# Substitutions in a minibinder against a DUF2336 protein

The target is a DUF2336 domain-containing protein from Azospirillum.

Target sequence: MVTPDDLRAAFQAVLAGTADALAISRVRRVVADGDPLLLYVHLGHRETAVERLLEALVRLDPTAARLAVVAGMHLRLAPSLIAAWARLGEGSLPKKKQ

Starting binder: SREKFIAFLEEPAANKEAFVAEMIELFEIKKKRIPGYYSENETFTEEDAEILYNFVVEAIKELKQ

A model of the two together, with the target as the first chain:
Amino acid sequence: MVTPDDLRAAFQAVLAGTADALAISRVRRVVADGDPLLLYVHLGHRETAVERLLEALVRLDPTAARLAVVAGMHLRLAPSLIAAWARLGEGSLPKKKQ
Amino acid sequence: SREKFIAFLEEPAANKEAFVAEMIELFEIKKKRIPGYYSENETFTEEDAEILYNFVVEAIKELKQ
């Protein structure tokens, strides 16, 4: 069972860029559940903190880019940041004219 | 839930031109509302919005699996 302290530690590790696979998986699960309020609650209701978390997640694990982009769209985060996450995850999409 | 999440994005993804225009407008709103949050030289073009659109369309397909 994942406790609130376990989630908080996972978020901090991802933000710090030091997260192991377990911490990454825990953060991915929260993002994948598609509940934008949970992200804000865990990050003190700060849009910039949510953006930093999603960016850090994608940098640690580019396969999370689809989840991060979809979450960013749902939360109406900055399009320039969401597009940057899409670019980081581009290798996991069918190639268009490169 | 996954179904609600997918449904939320399908309407915006149905019209590429509207999607692109909305993202450019949202970028400008964010830039004006939060001075100093974005670099002064940061840009967001129609090409950037198209890359995002294509990624969103593919993400919706993956989520429907």
């Amino acid at each position: 069972m994942v406790t609130p302290d376990d989630l908080r530690a996972a978020f901090q590790a991802v933000l710090a860029g030091t997260a192991d696979a377990l911490a990454i998986s825990r953060v991915r699960r929260v993002v994948a559940d598609g509940d934008p309020l949970l992200l804000y609650v865990h990050l003190g209701h700060r849009e910039t903190a949510v953006e930093r978390l999603l960016e850090a997640l994608v940098r640690l694990d580019p396969t999370a880019a689809r989840l991060a982009v979809v979450a960013g769209m749902h939360l109406r985060l900055a399009p320039s940041l969401i597009a940057a996450w899409a670019r980081l995850g581009e290798g996991s999409l069918p190639k268009k004219k490169q | 839930s996954r179904e609600k999440f997918i449904a939320f994005l399908e309407e915006p993804a149905a019209n590429k031109e509207a999607f692109v225009a909305e993202m450019i407008e949202l970028f400008e709103i964010k830039k004006k509302r939060i001075p100093g949050y974005y670099s002064e030289n940061e840009t967001f073009t129609e090409e950037d919005a198209e890359i995002l659109y294509n990624f969103v369309v593919e993400a919706i397909k993956e989520l429907k699996q």

Nothing here is measured: all structures and outcomes are computed predictions.

## Step 1: tyrosine in place of Phe55

Is tyrosine worth having here, in the binder's third helix?

Prediction: Not for binding; little change is expected. Phe55 rests against the target's Ala65, Arg66, Val69, Ala86, Gly89 and Leu93. Tyrosine keeps part of that packing, reaches target Glu90 and hydrogen-bonds to the Arg66 backbone, apparently an even trade. The starting binder remains the template, the design each new step builds on.

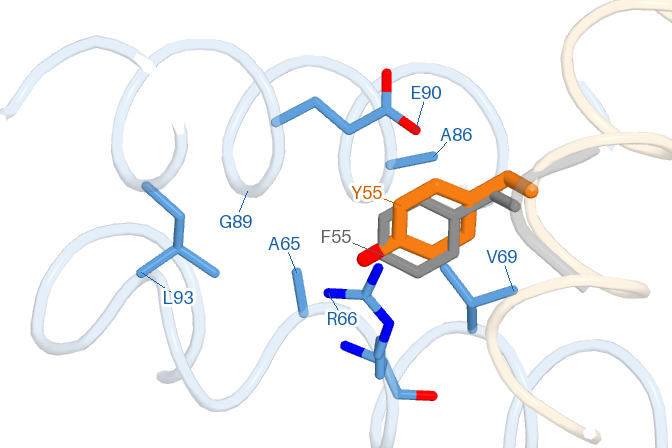
Tyrosine (orange) in place of Phe55 (gray), with target residues including Arg66, Val69 and Glu90 in blue. Dashes in these pictures mark polar contacts in a single prediction; some don't hold up in repeat predictions, and the text doesn't count them.

## Step 2: arginine in place of Phe55

Is binding better with arginine, or not?

Prediction: No, it is worse. The variant cannot be placed reliably, but its positive charge may be unwelcome beside target Arg66. Phe55 stays.

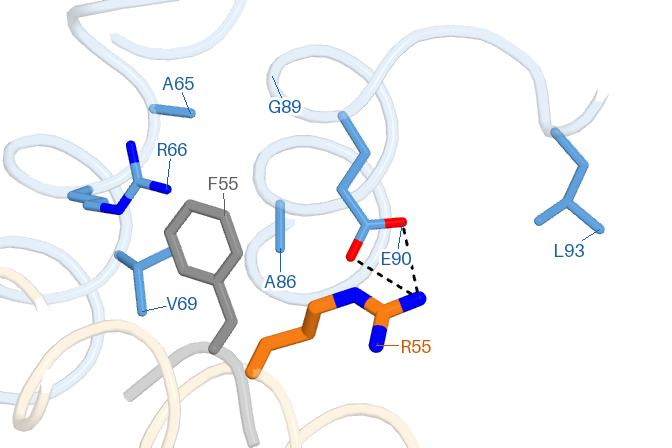
Arginine in place of Phe55, with target Arg66, Val69 and Glu90.

## Step 3: aspartate in place of Phe55

Does aspartate make binding worse or better?

Prediction: Much worse, most likely. No dependable binding geometry emerges. This short side chain may give up the ring's packing without reaching a partner for its charge. The template stands.

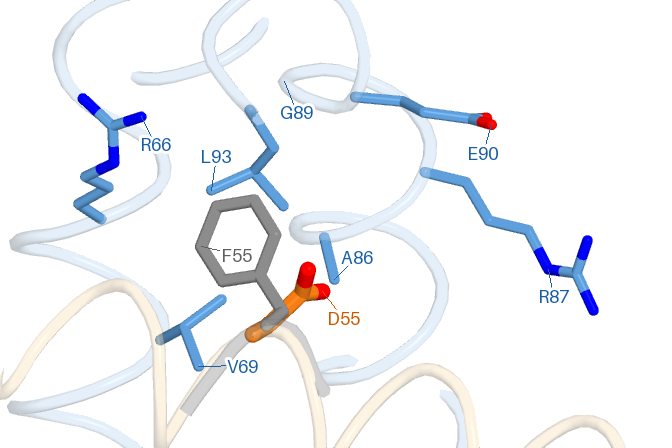
Aspartate in place of Phe55, overlaid on the template's pose beside target Arg66, Val69 and Ala86.

## Step 4: leucine in place of Glu42

Is leucine worth putting in this binder loop?

Prediction: Probably not; binding is expected to fall sharply. Glu42 hydrogen-bonds to target Ser80, which leucine's side chain cannot do. That may explain the loss, though the new contacts are uncertain. Glu42 stays.

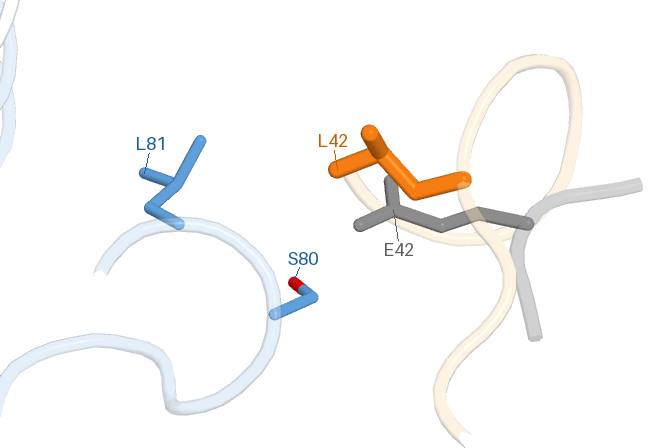
Leucine in place of Glu42, overlaid on the template's pose beside target Ser80 and Leu81.

## Step 5: serine in place of Lys30, aspartate in place of Phe55

Does this pair improve binding, or not?

Prediction: No, it is far worse, and the pair is dropped. Lys30 forms a salt bridge with target Glu47, hydrogen-bonds to the Arg76 backbone and lies against Leu77 and Ala78. Serine is probably too short for this, but the aspartate is already very damaging alone, so serine's share is unknown.

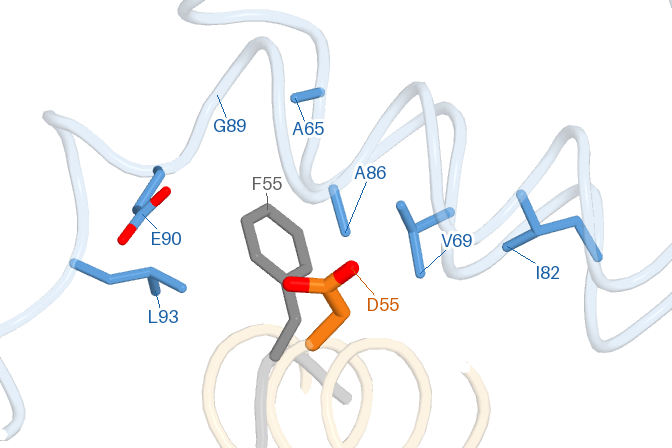
Aspartate in place of Phe55, overlaid on the template's pose beside target Val69, Ala86 and Leu93.

## Step 6: glutamate in place of Phe44, tryptophan in place of Leu52

Are these substitutions worth making?

Prediction: Probably not; a large loss is expected. Phe44 covers target Pro79 and Ser80, while Leu52 sits against target Met73, Ile82 and Ala83. Glutamate may forfeit packing and tryptophan may be too bulky, but there is no trustworthy structure to check. Neither is kept.

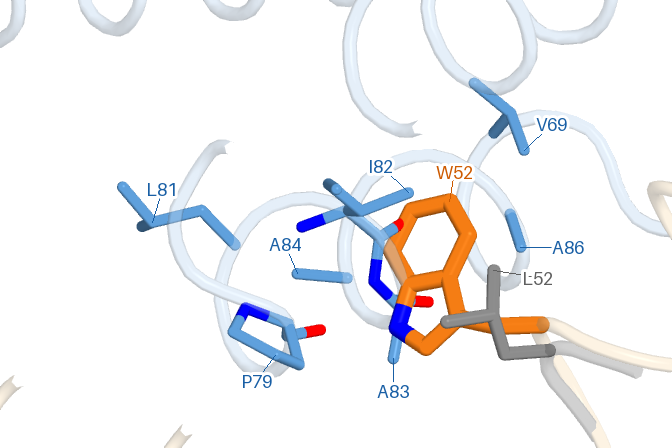
Tryptophan in place of Leu52, overlaid on the template's pose beside target Pro79, Ile82 and Ala83.

## Step 7: tyrosine in place of Asp48, aspartate in place of Phe55

Is binding better after these two, or not?

Prediction: No, it is much worse. Neutral tyrosine cannot reproduce the salt bridge from Asp48 to target Arg87. With the harmful aspartate also present, however, the value of that bridge remains unclear. The template is unchanged.

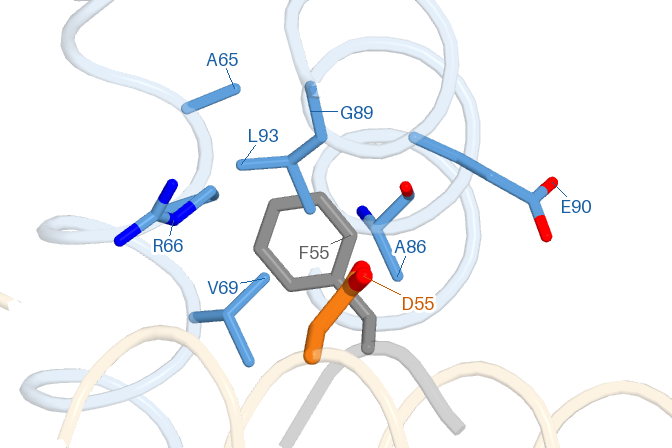
Aspartate in place of Phe55, with target Arg66, Val69 and Ala86.

## Step 8: tyrosine in place of Leu26, histidine in place of Glu58

Does binding get worse or better with this pair?

Prediction: Worse, most likely. Leu26 touches target Arg76 and Pro79, and Glu58 touches target Leu93. The new rings cannot be positioned with confidence, so contacts do not explain the decline. Both are set aside.

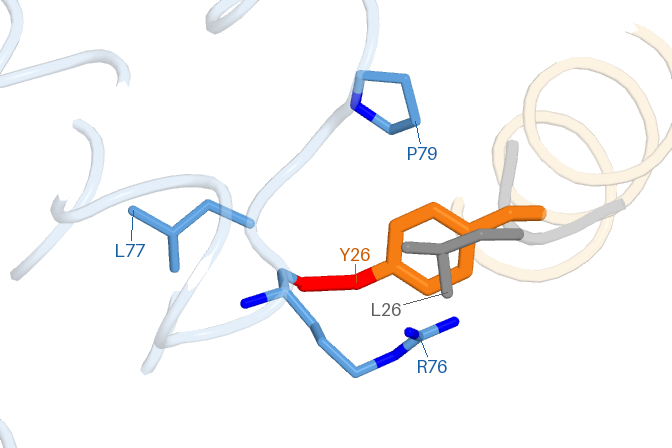
Tyrosine in place of Leu26, with target Arg76, Leu77 and Pro79.

## Step 9: glutamate in place of Leu26, isoleucine in place of Leu52

Is this combination worth adopting?

Prediction: Probably, yes; a gain in binding is expected. Glu26 still touches target Pro79 and adds a salt bridge to Arg76. Ile52 meets the same target residues as leucine: Met73, Ile82 and Ala83. The bridge is a plausible contributor, though neither substitution is tested alone. Both enter the template.

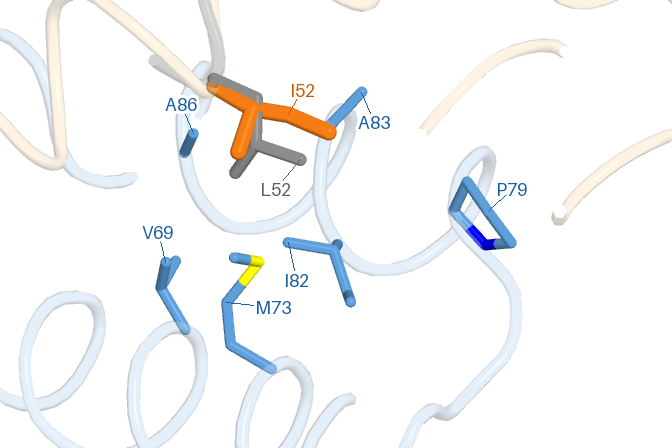
Isoleucine in place of Leu52, with target Met73, Ile82 and Ala83.

## Step 10: glutamate in place of Phe8, tyrosine in place of Phe44

Does replacing these phenylalanines help binding, or not?

Prediction: No, it is far worse. Phe8 leans on target Met73 and His74, and Phe44 on target Pro79 and Ser80. Added polarity could upset either patch, but the variant's placement is uncertain. Both phenylalanines stay.

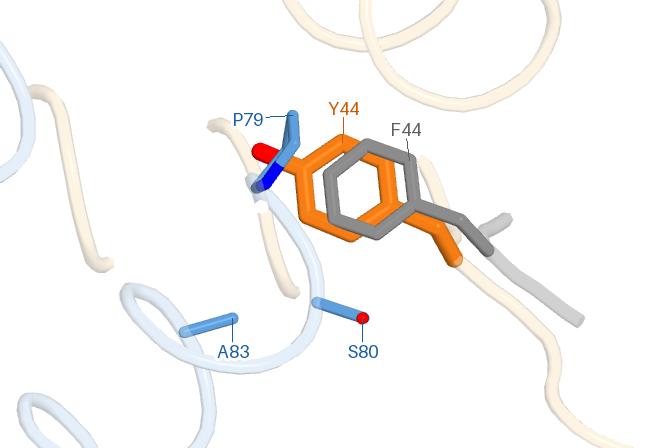
Tyrosine in place of Phe44, with target Pro79, Ser80 and Ala83.

## Step 11: tyrosine in place of Phe44

Is binding worse or better with the tyrosine alone?

Prediction: Much worse, most likely. One added hydroxyl is enough, perhaps because it fits poorly where the ring meets target Pro79 and Ser80. The previous step therefore cannot tell us how much binder Phe8 matters. Phe44 stays.

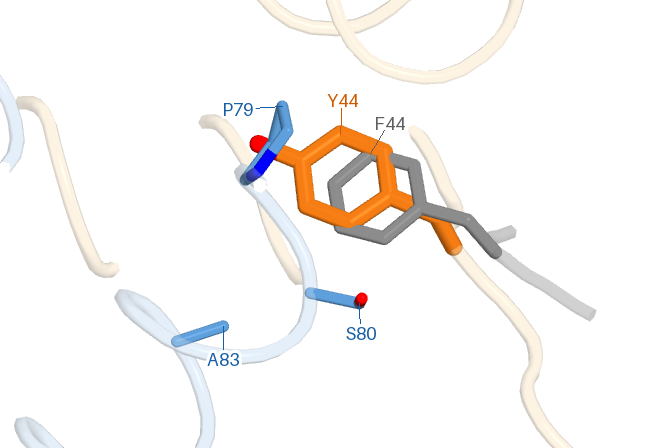
Tyrosine in place of Phe44, beside target Pro79, Ser80 and Ala83.

## Step 12: arginine in place of Glu42, asparagine in place of Asp48

Is it worth exchanging these two acids?

Prediction: Probably not; binding is expected to drop steeply. Glu42 touches and hydrogen-bonds to target Ser80, and Asp48 pairs with target Arg87. Reversing one charge and removing the other could disrupt either link. The template keeps both acids.

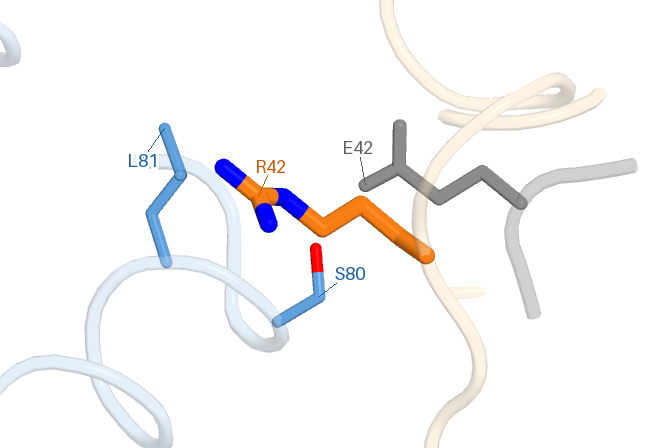
Arginine in place of Glu42, with target Ser80 and Leu81.

## Step 13: arginine in place of Phe19

Is binding better with arginine here, or not?

Prediction: No, it is far worse. Phe19, in the binder's second helix, makes a hydrophobic contact with target Met73. A charged group probably suits that spot poorly, although its position is unresolved. Phe19 stays.

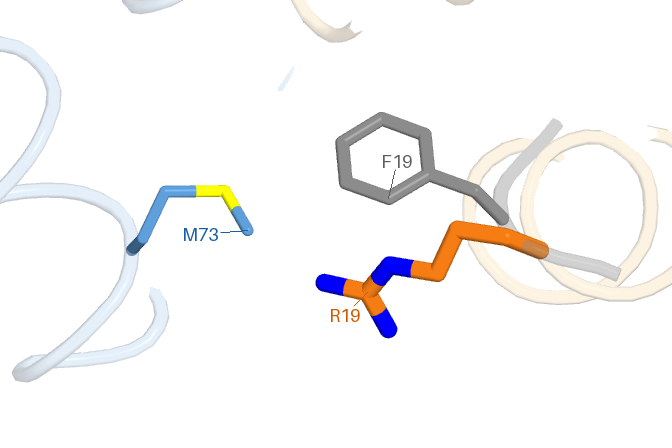
Arginine in place of Phe19, overlaid on the template's pose beside target Met73.

## Step 14: leucine in place of Phe27, glutamate in place of Ile29

Do these second-helix substitutions make binding worse or better?

Prediction: Better, most likely. Leu27 keeps the contacts with target Pro79 and Ser80, while position 29 has no consistent target contact before or after. In the binder's loop, Tyr37 loses its hydrogen bond to target Glu51, and Tyr38 settles against that glutamate. These shifts do not clearly explain the gain. Both substitutions join the template.

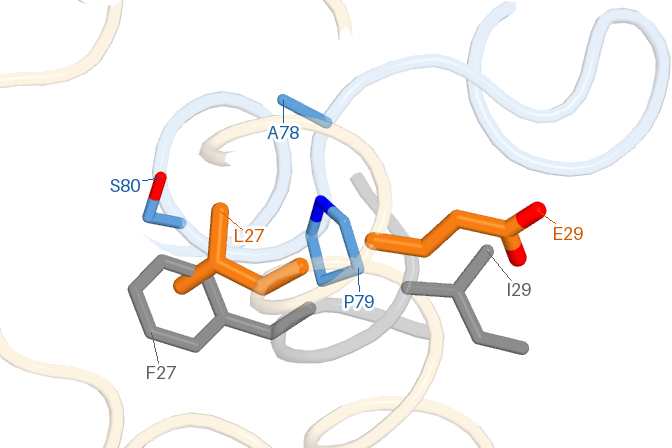
Leucine in place of Phe27 and glutamate in place of Ile29, with target Ala78, Pro79 and Ser80.

## Step 15: glutamate in place of Phe55

Is glutamate worth trying here?

Prediction: Probably, yes; stronger binding is expected. The ring's broad packing gives way to a salt bridge with target Arg66. Elsewhere, binder Leu9 gains contact with target Val70, and binder Asp48 loses contact with target Ala83. Glutamate is one carbon longer than aspartate, so reach may explain their opposite outcomes, though the template has also changed in between. Glu55 is carried forward.

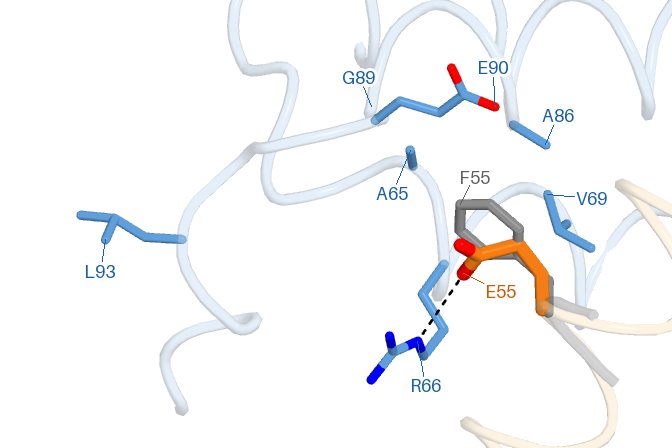
Glutamate in place of Phe55, with target Arg66, Val69 and Ala86.

## Step 16: lysines in place of Glu26 and Glu62

Is binding better after two charge reversals, or not?

Prediction: No, it is much worse. Glu26 and Glu62 form salt bridges with target Arg76 and Arg66, respectively. Lysines would presumably turn attraction into repulsion, though their separate costs are unknown. Both glutamates stay.

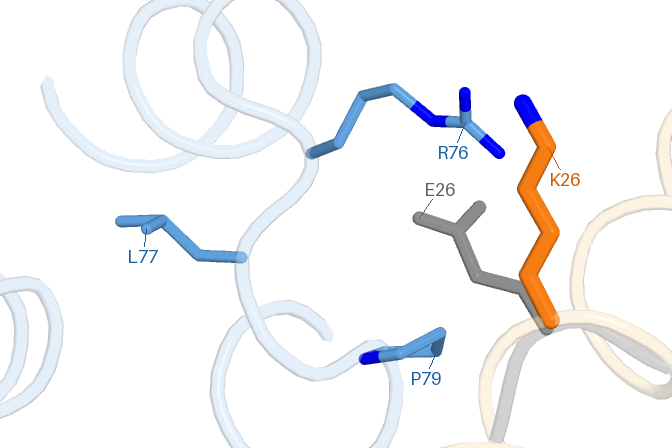
Lysine in place of Glu26, overlaid on the template's pose beside target Arg76 and Pro79.

## Step 17: glutamine in place of Met23, valine in place of Phe44

Does this pair leave binding worse or better?

Prediction: Far worse, most likely. Met23 lies against target Met73 and Pro79, and Phe44 also covers that proline. Glutamine is more polar and valine smaller than the residues they replace, so either could loosen this cluster. Neither is kept.

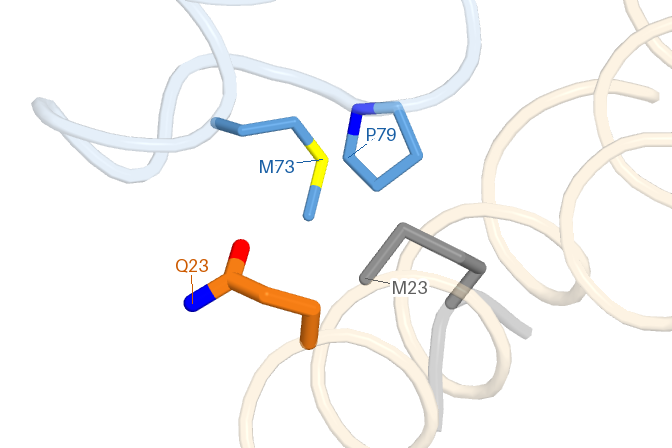
Glutamine in place of Met23, overlaid on the template's pose beside target Met73 and Pro79.

## Step 18: serine in place of Phe5, lysine in place of Glu25

Are these two worth including?

Prediction: Probably, yes; binding is expected to improve. Phe5 rests on target Val70 and His74, whereas Ser5 hydrogen-bonds to His74. Position 25 makes no lasting target contact in either form. Binder Glu55 and Val56 also gain contact with target Ala86 and Met73, respectively, perhaps reflecting a closer fit. The credit cannot be divided, and both substitutions enter the template.

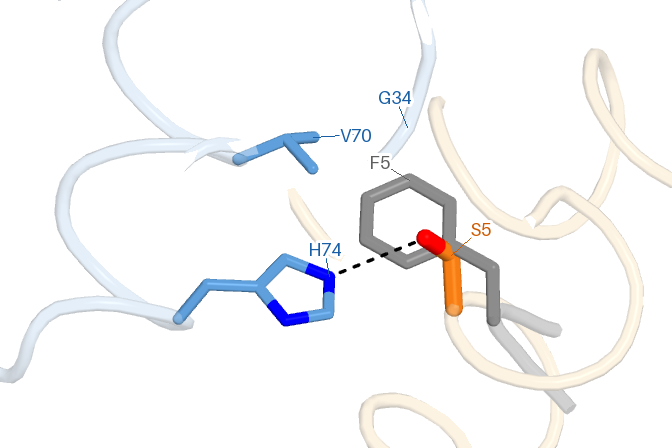
Serine in place of Phe5, with target Gly34, Val70 and His74.

## The resulting design

The best design carries Ser5, Lys25, Glu26, Leu27, Glu29, Ile52 and Glu55, and is predicted to bind far better than the starting binder.

Final binder: SREKSIAFLEEPAANKEAFVAEMIKELEEKKKRIPGYYSENETFTEEDAEIIYNEVVEAIKELKQ

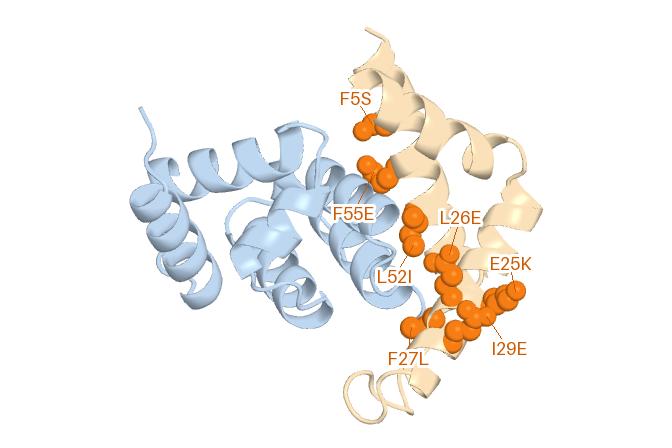
The final complex, with the target pale blue, the binder pale orange and the substituted side chains as orange spheres.

## What this target wants from a binder

The predictions favor a hydrophobic center over target Met73 and Pro79, supplied by binder Phe8, Leu9, Phe19, Met23, Leu27, Phe44, Ile52 and Val56. Single substitutions make the clearest case for keeping Phe19 and Phe44.

Around that center, they favor binder acids facing the target's arginines: Glu22 and Glu26 at Arg76, Asp48 at Arg87, and Glu55 and Glu62 at Arg66. Binder Lys30 and Arg33 supply the opposite charge for target Glu47. Hydrogen bonds run from binder Ser5, Tyr38 and Glu42 to target His74, Glu51 and Ser80, respectively.

On the binder, the predictions argue against arginine at 19 or 55, leucine at 42, tyrosine at 44, and lysines at 26 and 62 together. They also suggest that matching charge is not enough: at position 55, glutamate is favored and the shorter aspartate is best avoided.